# Nanobody mutants against a DUF4332 domain-containing protein

The target was a DUF4332 domain-containing protein from *Candidatus* Lokiarchaeota archaeon.

Target sequence: MEIIKYLGDLLAEKLDIKPAAARGLLKLGIMDRFGPFKVLNQLNFNDYKEVIQHEVKNRLELLEISNIEAIIEWLINSLVENQSIITLGEV

Starting nanobody, numbered sequentially along the chain: EVQLVESGGGLVQAGGSLRLSCAASGSIAGITIMGWYRQAPGKQRVVVASILDTGRIDYSNSVKGRFTISRDNAKNTVYLQMNSLKPEDTAVYYCWLEDLDQTEYWGQGTQVTVSS

Computed backbone of the complex, before any changes:
């Protein structure tokens, strides 16, 4: 939860959309890969990386967002820099 | 305001079929997931099936192969076709949806009773 909030708030600023909608995009990417009932604290770094590289990318393409490759690279770098948030697990 | 209206519940004998429908009305920004939960007497509400806007479908193991979920995006309606019904399927069935802003909406529930 905390990593979704952190990355989502940054993504919202990048895309000029509401923070809730950006967090929703990340959550939808997770649901696209694992289903809507996956417990988020069971996801590890590689799970988030794969979701960003594939499922979130697909969602951005559906929204016809420009510069998707740069956004995905930026999200991955932000994930790497904030890996410790993932290990907090519950929020 | 969004309202979910369920229909199609009732009493049926084991081995029979029912089709549940749930129509969403009101101003909805965009529906990302729709689904069904059920709650048997004295038990917790548990997931039955879900369908994403992308078409991804997920079933609980207890209903897989017997139930089929579908949605009509033009009507904002989700369906649950329930075949080969068993007494253990007896429960109140709730439709559920989530919009782009992660707001959850729940129906009032419809009773399904499967007699032996």
């Amino acid at each position: 939860m905390e990593i979704i909030k952190y990355l989502g708030d940054l993504l919202a600023e990048k895309l000029d959309i509401k923070p809730a909608a950006a967090r929703g995009l990340l959550k939808l990417g997770i649901m696209d890969r694992f289903g809507p009932f996956k417990v988020l604290n069971q996801l590890n770094f590689n799970d988030y990386k794969e979701v960003i590289q594939h499922e979130v990318k697909n969602r951005l393409e559906l929204l016809e967002i420009s510069n998707i490759e740069a956004i995905i690279e930026w999200l991955i770098n932000s994930l790497v820099e904030n890996q410790s948030i993932i290990t907090l697990g519950e929020v | 305001e969004v309202q979910l209206v369920e229909s199609g519940g009732g009493l049926v004998q084991a081995g029979g079929s029912l089709r549940l429908s749930c129509a969403a009305s009101g101003s909805i920004a965009g529906i990302t997931i729709m689904g069904w939960y059920r709650q048997a007497p004295g038990k917790q509400r548990v997931v039955v099936a879900s369908i994403l806007d992308t078409g991804r479908i997920d079933y609980s193991n207890s209903v897989k192969g017997r139930f089929t979920i579908s949605r009509d995006n033009a009507k904002n309606t989700v369906y649950l076709q329930m075949n080969s019904l068993k007494p253990e399927d007896t429960a109140v069935y709730y439709c559920w949806l989530e919009d782009l802003d992660q707001t959850e909406y729940w129906g009032q529930g419809t009773q399904v009773t499967v007699s032996s």

All structures were modeled, so every effect on binding described here is a prediction rather than a measurement.

## CDR1 and CDR2 at the target helix

Carrying Arg56→Asp in CDR2, the binder was predicted to bind less well than the starting design. The arginine had hydrogen-bonded to the backbone of target Asp32 and Arg33, whereas the mutant could not be placed reliably. Aspartate is short, cannot donate such bonds and may have been repelled by target Asp32.

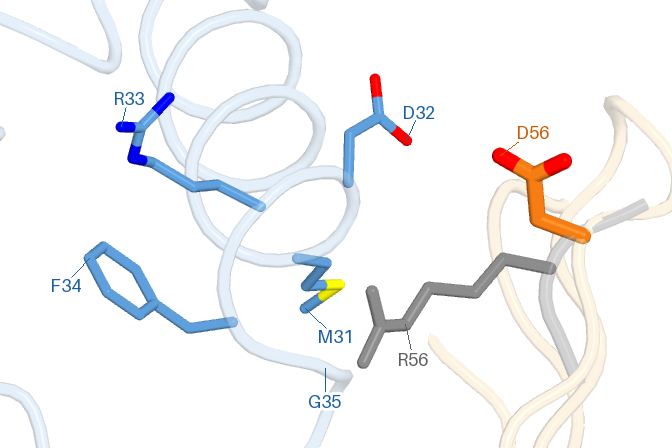
Arg56→Asp beside target Met31 to Gly35, with the old side chain gray, the new one orange and target residues blue. These views use one predicted model apiece and draw its polar contacts as dashes; the text counts only contacts that most of the models share.

The Thr32→Val mutation in CDR1 was computed to be beneficial and was kept. Both side chains rested against target Leu28, but valine replaces a hydroxyl with a methyl group, probably a better match for leucine. Binder Ile33 also traded target Pro36 for Leu28 and Met31, and binder Leu100 reached target Leu25.

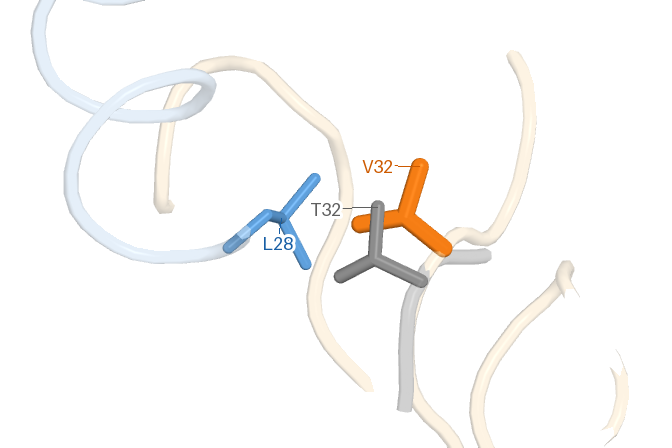
Thr32→Val beside target Leu28.

Arg56→His greatly weakened predicted binding relative to the best design so far. Arginine had bonded to the backbone of target Met31 and Asp32 in that design, and the mutant gave no dependable binding mode. Histidine can donate hydrogen bonds but presumably lacked the reach.

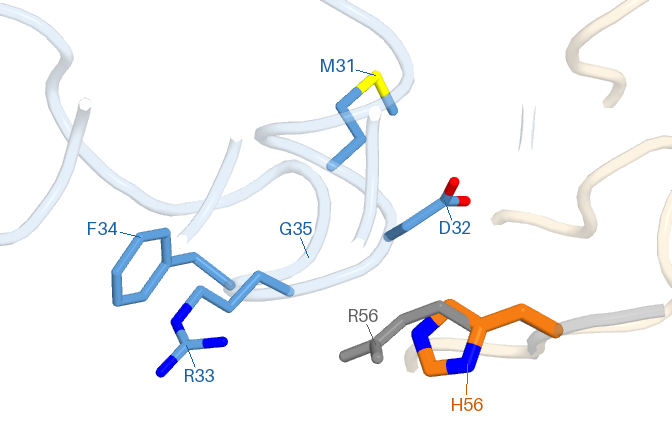
Arg56→His, overlaid on the earlier design's pose, beside target Met31 to Gly35.

## CDR3 near target Lys18 and Lys27

The modeled interaction suffered with Gln102→Met in CDR3. Glutamine had touched target Gly24 and hydrogen-bonded to the backbone of Ala20. Methionine lay against target Gly24 and Lys27, but that bond was gone, as were some contacts of binder Arg56 and Leu100. Nonpolar contact apparently could not replace the amide.

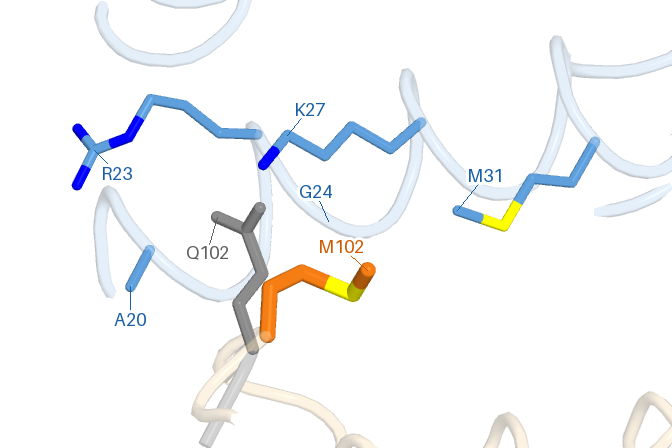
Gln102→Met among target Ala20, Arg23, Gly24, Lys27 and Met31.

With Asp101→Glu, also in CDR3, the binder improved in predicted binding, and the mutation was carried forward. Glutamate preserved the salt bridge to target Lys18 and added contact with Ala20 and Ala21. Its extra methylene probably let it lie along the helix while still reaching the lysine.

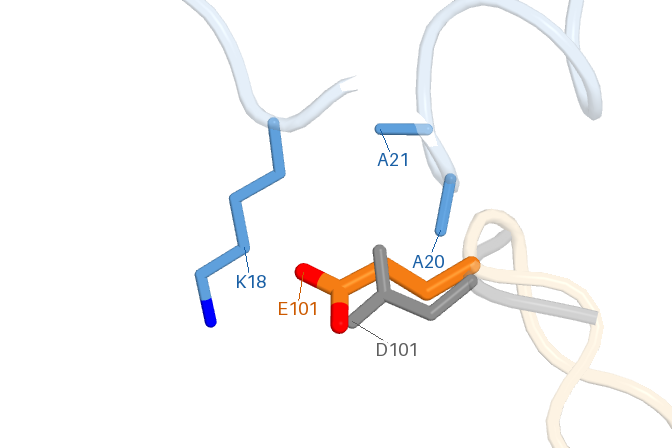
Asp101→Glu beside target Lys18, Ala20 and Ala21.

## Around target Met31 and Asp32

The computed effect of Thr54→Ile in CDR2 was favorable, and this mutant became the best design so far. Threonine had only grazed target Asp32, Arg59 and Leu62. Isoleucine settled against target Asp32, and binder Arg56 gained a hydrogen bond to the backbone of target Arg33. The larger side chain may have filled a gap and steadied the loop.

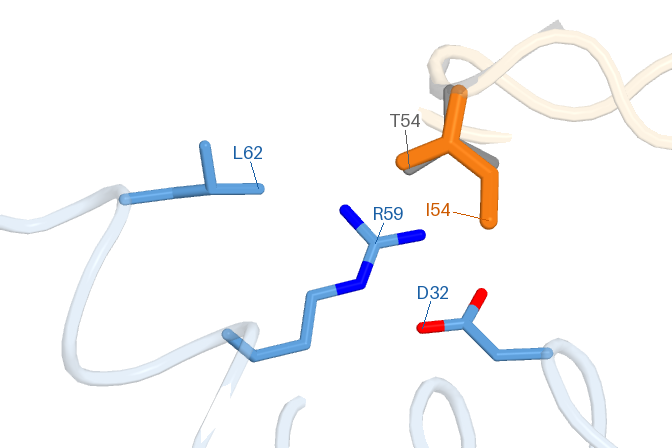
Thr54→Ile near target Asp32, Arg59 and Leu62.

Arg56→His, repeated in this new background, weakened predicted binding. Histidine retained a hydrogen bond to the backbone of target Asp32 and rested against that residue, but lost arginine's bond to Arg33 and its contacts with Phe34 and Gly35. The shorter side chain seemed to cover only part of the site.

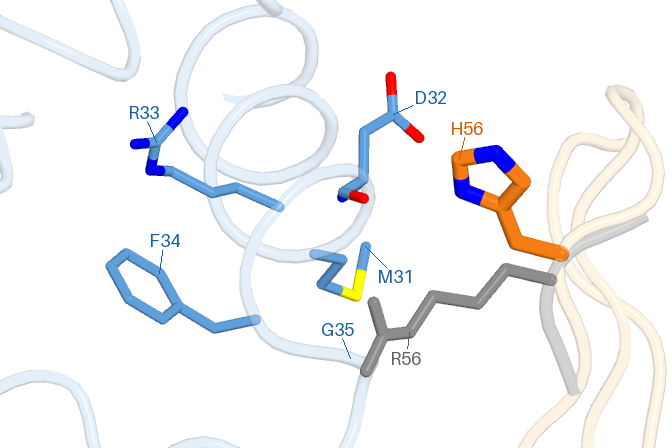
Arg56→His beside target Met31 to Gly35.

The predicted interaction was poorer with Ile33→Tyr in CDR1. Tyrosine kept isoleucine's contact with target Met31 and extended to Pro36. However, binder Glu101 lost contact with target Ala20, and binder Gln102 no longer lay against target Lys27. The bulky ring may have shifted the binder at the expense of CDR3.

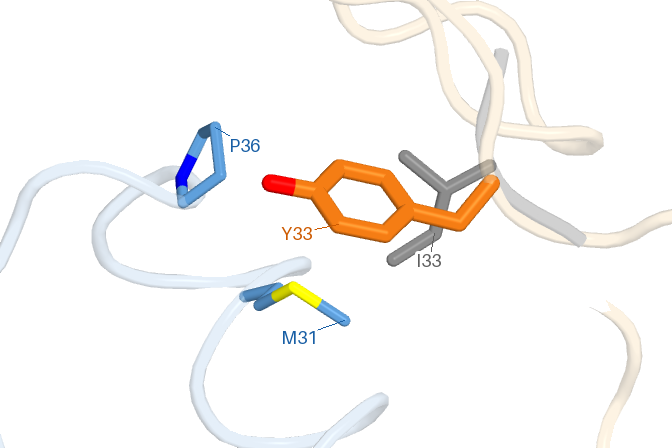
Ile33→Tyr beside target Met31 and Pro36.

## The polar side chains of CDR3

Bearing Gln102→Asp, the binder was predicted to be far weaker than the best design so far. Glutamine had hydrogen-bonded to target Lys27 and the Ala20 backbone while lying against Gly24 and Lys27. Aspartate exchanged all of this for a salt bridge to target Lys27. Like methionine, it cannot donate a side-chain hydrogen bond, which may explain why both fared worse.

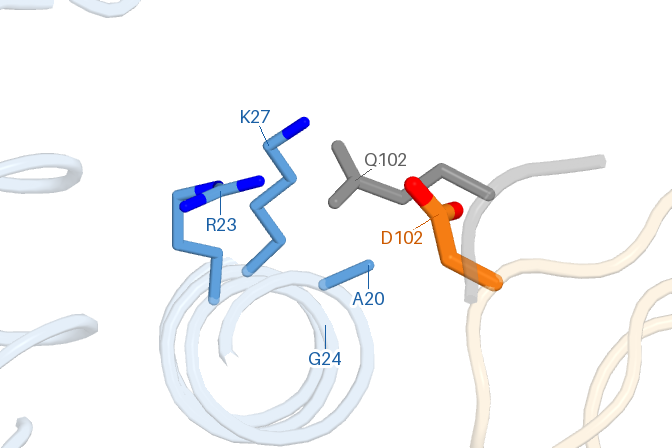
Gln102→Asp among target Ala20, Arg23, Gly24 and Lys27.

The reversion Glu101→Asp was computed to be detrimental. Glutamate's salt bridge to target Lys18 and its packing against Ala20 and Ala21 dwindled to marginal contacts. Since the charge was unchanged, length again appeared to be what mattered.

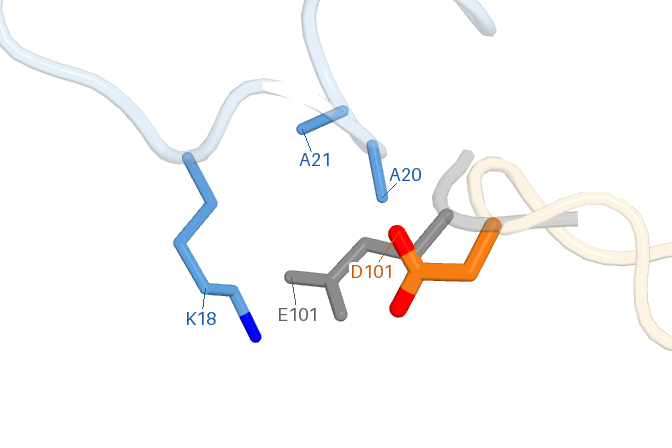
Glu101→Asp beside target Lys18, Ala20 and Ala21.

## CDR2 from target Met31 to Phe37

Leu52→Arg in CDR2 sharply reduced predicted binding. Leucine had made a hydrophobic contact with target Met31, and the mutant yielded no trustworthy complex. A long, charged side chain was probably hard to accommodate against the methionine.

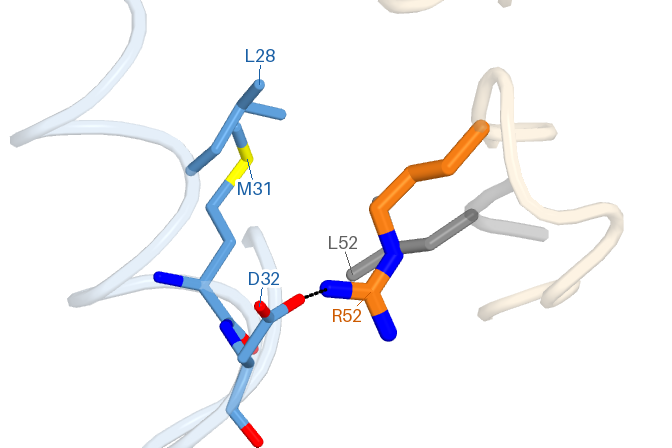
Leu52→Arg near target Leu28, Met31 and Asp32.

The modeled interaction suffered greatly with Arg56→Ile, and the binder's position became uncertain. Arginine had bonded to the backbone of target Asp32 and Arg33 and touched Phe34 and Gly35. Isoleucine has no polar group for such bonds. Together with the aspartate and histidine mutants, this suggested a need for a long hydrogen-bond donor.

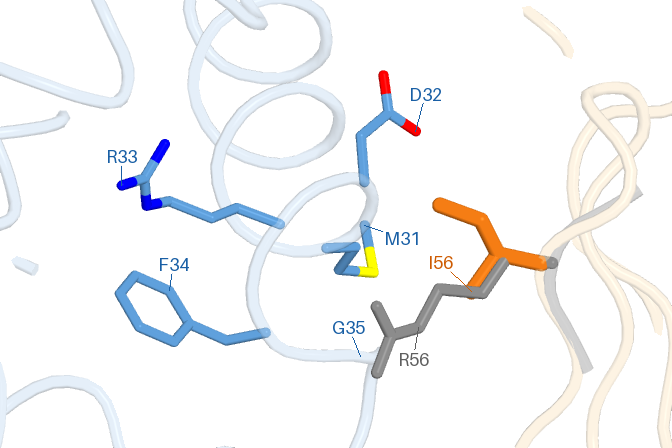
Arg56→Ile, overlaid on the earlier design's pose, beside target Met31 to Gly35.

Carrying Asp58→Asn in CDR2, the binder was severely impaired in predicted binding. Both side chains lay against target Pro36 and Phe37, so local contacts did not explain the drop. Elsewhere, binder Arg56 switched a backbone bond from target Arg33 to Met31, and binder Gln102 left target Gly24. The negative charge may have helped orient the nearby arginine.

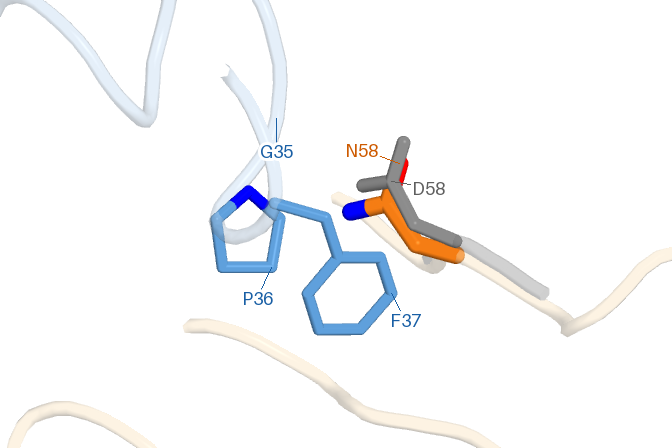
Asp58→Asn beside target Gly35, Pro36 and Phe37.

Ser50→Leu in CDR2 proved beneficial in the prediction and was retained. Serine had touched only target Phe37, whereas leucine also reached Pro36. Binder Leu52 gained contact with target Pro36, while binder Asp58 met target Gly35 and hydrogen-bonded to the Phe37 backbone. The larger residue apparently seated CDR2 more closely against this loop.

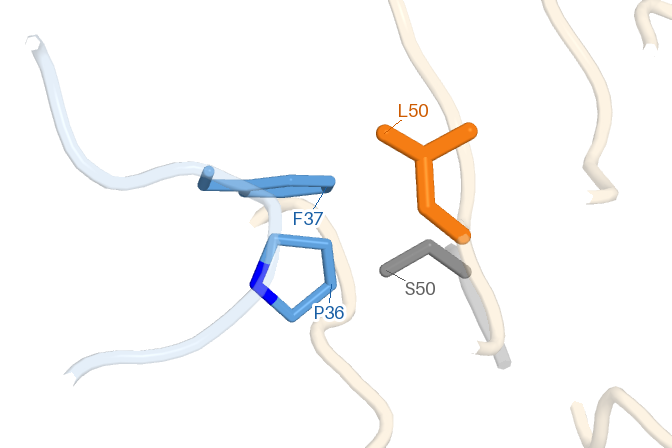
Ser50→Leu beside target Pro36 and Phe37.

Asp58→Gly weakened predicted binding substantially. The contacts with target Gly35 to Phe37 and the backbone hydrogen bond disappeared. The binder adopted a different pose, in which the glycine merely brushed target Leu62 and Leu63. The aspartate therefore seemed to help fix the binding orientation.

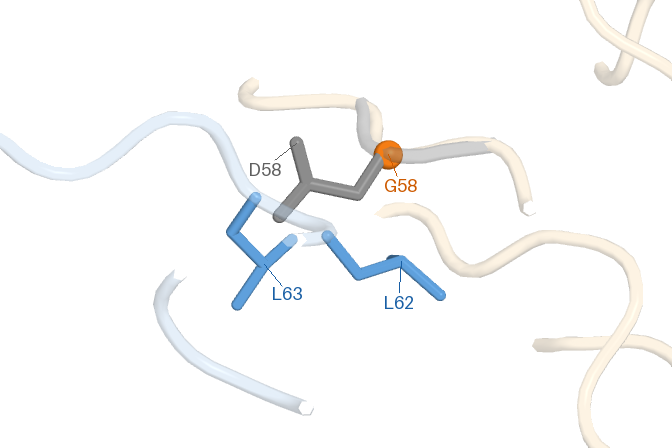
Asp58→Gly near target Leu62 and Leu63, with the previous binder overlaid on the new pose.

## Nonpolar patches on the target helix and loop

The predicted interaction was essentially unaffected by Leu100→Ile in CDR3, so leucine stayed. Both isomers covered target Ala21, Gly24 and Leu25, and isoleucine also touched Leu28. This patch appeared to accept either hydrophobic shape.

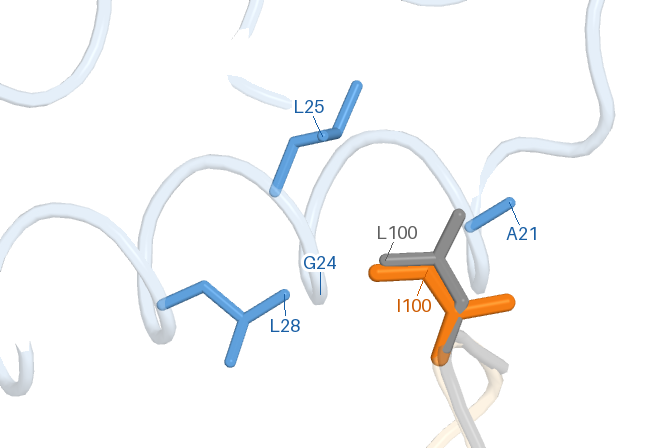
Leu100→Ile among target Ala21, Gly24, Leu25 and Leu28.

With Leu50→Arg, predicted binding was about the same as for the best design so far, and the mutation was not adopted. Arginine kept leucine's contacts with target Pro36 and Phe37 and added a hydrogen bond to the Pro36 backbone. Its aliphatic stem probably stood in for leucine, suggesting that reach mattered more here than strict hydrophobicity.

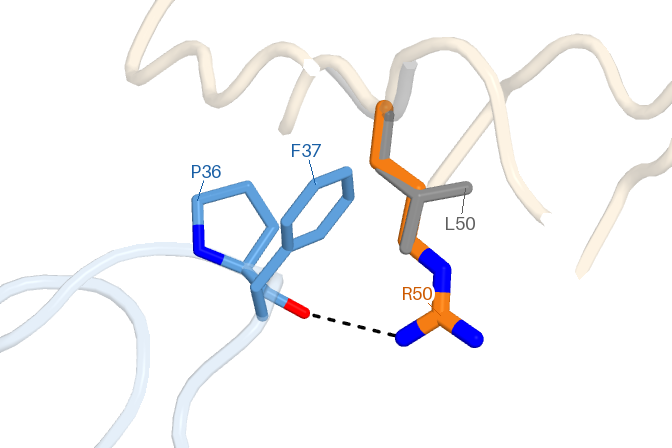
Leu50→Arg beside target Pro36 and Phe37.

## The resulting interface

The best design overall combined Thr32→Val, Ser50→Leu, Thr54→Ile and Asp101→Glu. It was predicted to bind far better than the starting nanobody, with a confidently modeled interface.

Final sequence: EVQLVESGGGLVQAGGSLRLSCAASGSIAGIVIMGWYRQAPGKQRVVVALILDIGRIDYSNSVKGRFTISRDNAKNTVYLQMNSLKPEDTAVYYCWLEDLEQTEYWGQGTQVTVSS

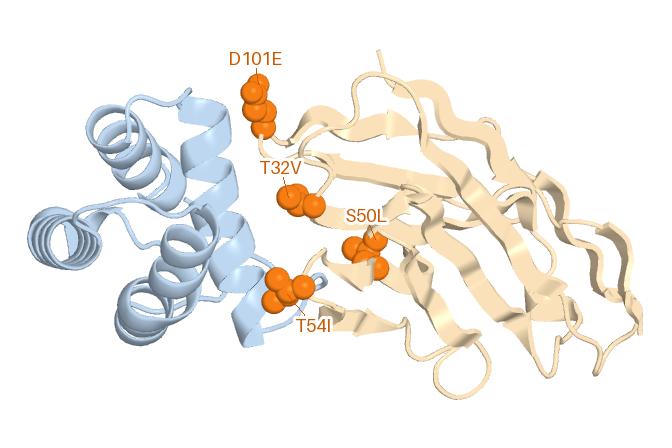
The final complex, with the target pale blue, the binder pale orange and the side chains that differ from the start shown as orange spheres.

The predictions favored a binder that covered the target's helical face and adjoining loop with nonpolar side chains: Val32 against target Leu28, Ile33 and Leu52 against target Met31, Ile54 against target Asp32, and leucine or isoleucine at binder position 100 over target Ala21, Gly24 and Leu25. At binder position 50, either leucine or arginine was long enough to span target Pro36 and Phe37.

The polar requirements were specific. The models preferred Arg56 for the backbone of target Asp32 and Arg33, Asp58 for the loop at target Phe37, Glu101 for target Lys18, and Gln102 for target Ala20 and Lys27. Binder Asp53, paired with target Arg59, and framework Val47, against target Phe37, also lay in the interface but were never varied.

The predictions argued against shortening binder residues 56 or 101, removing the charge at 58, replacing the amide at 102, or placing arginine at 52 or tyrosine at 33. They favored modest gains in reach or nonpolar surface that preserved the surrounding hydrogen bonds.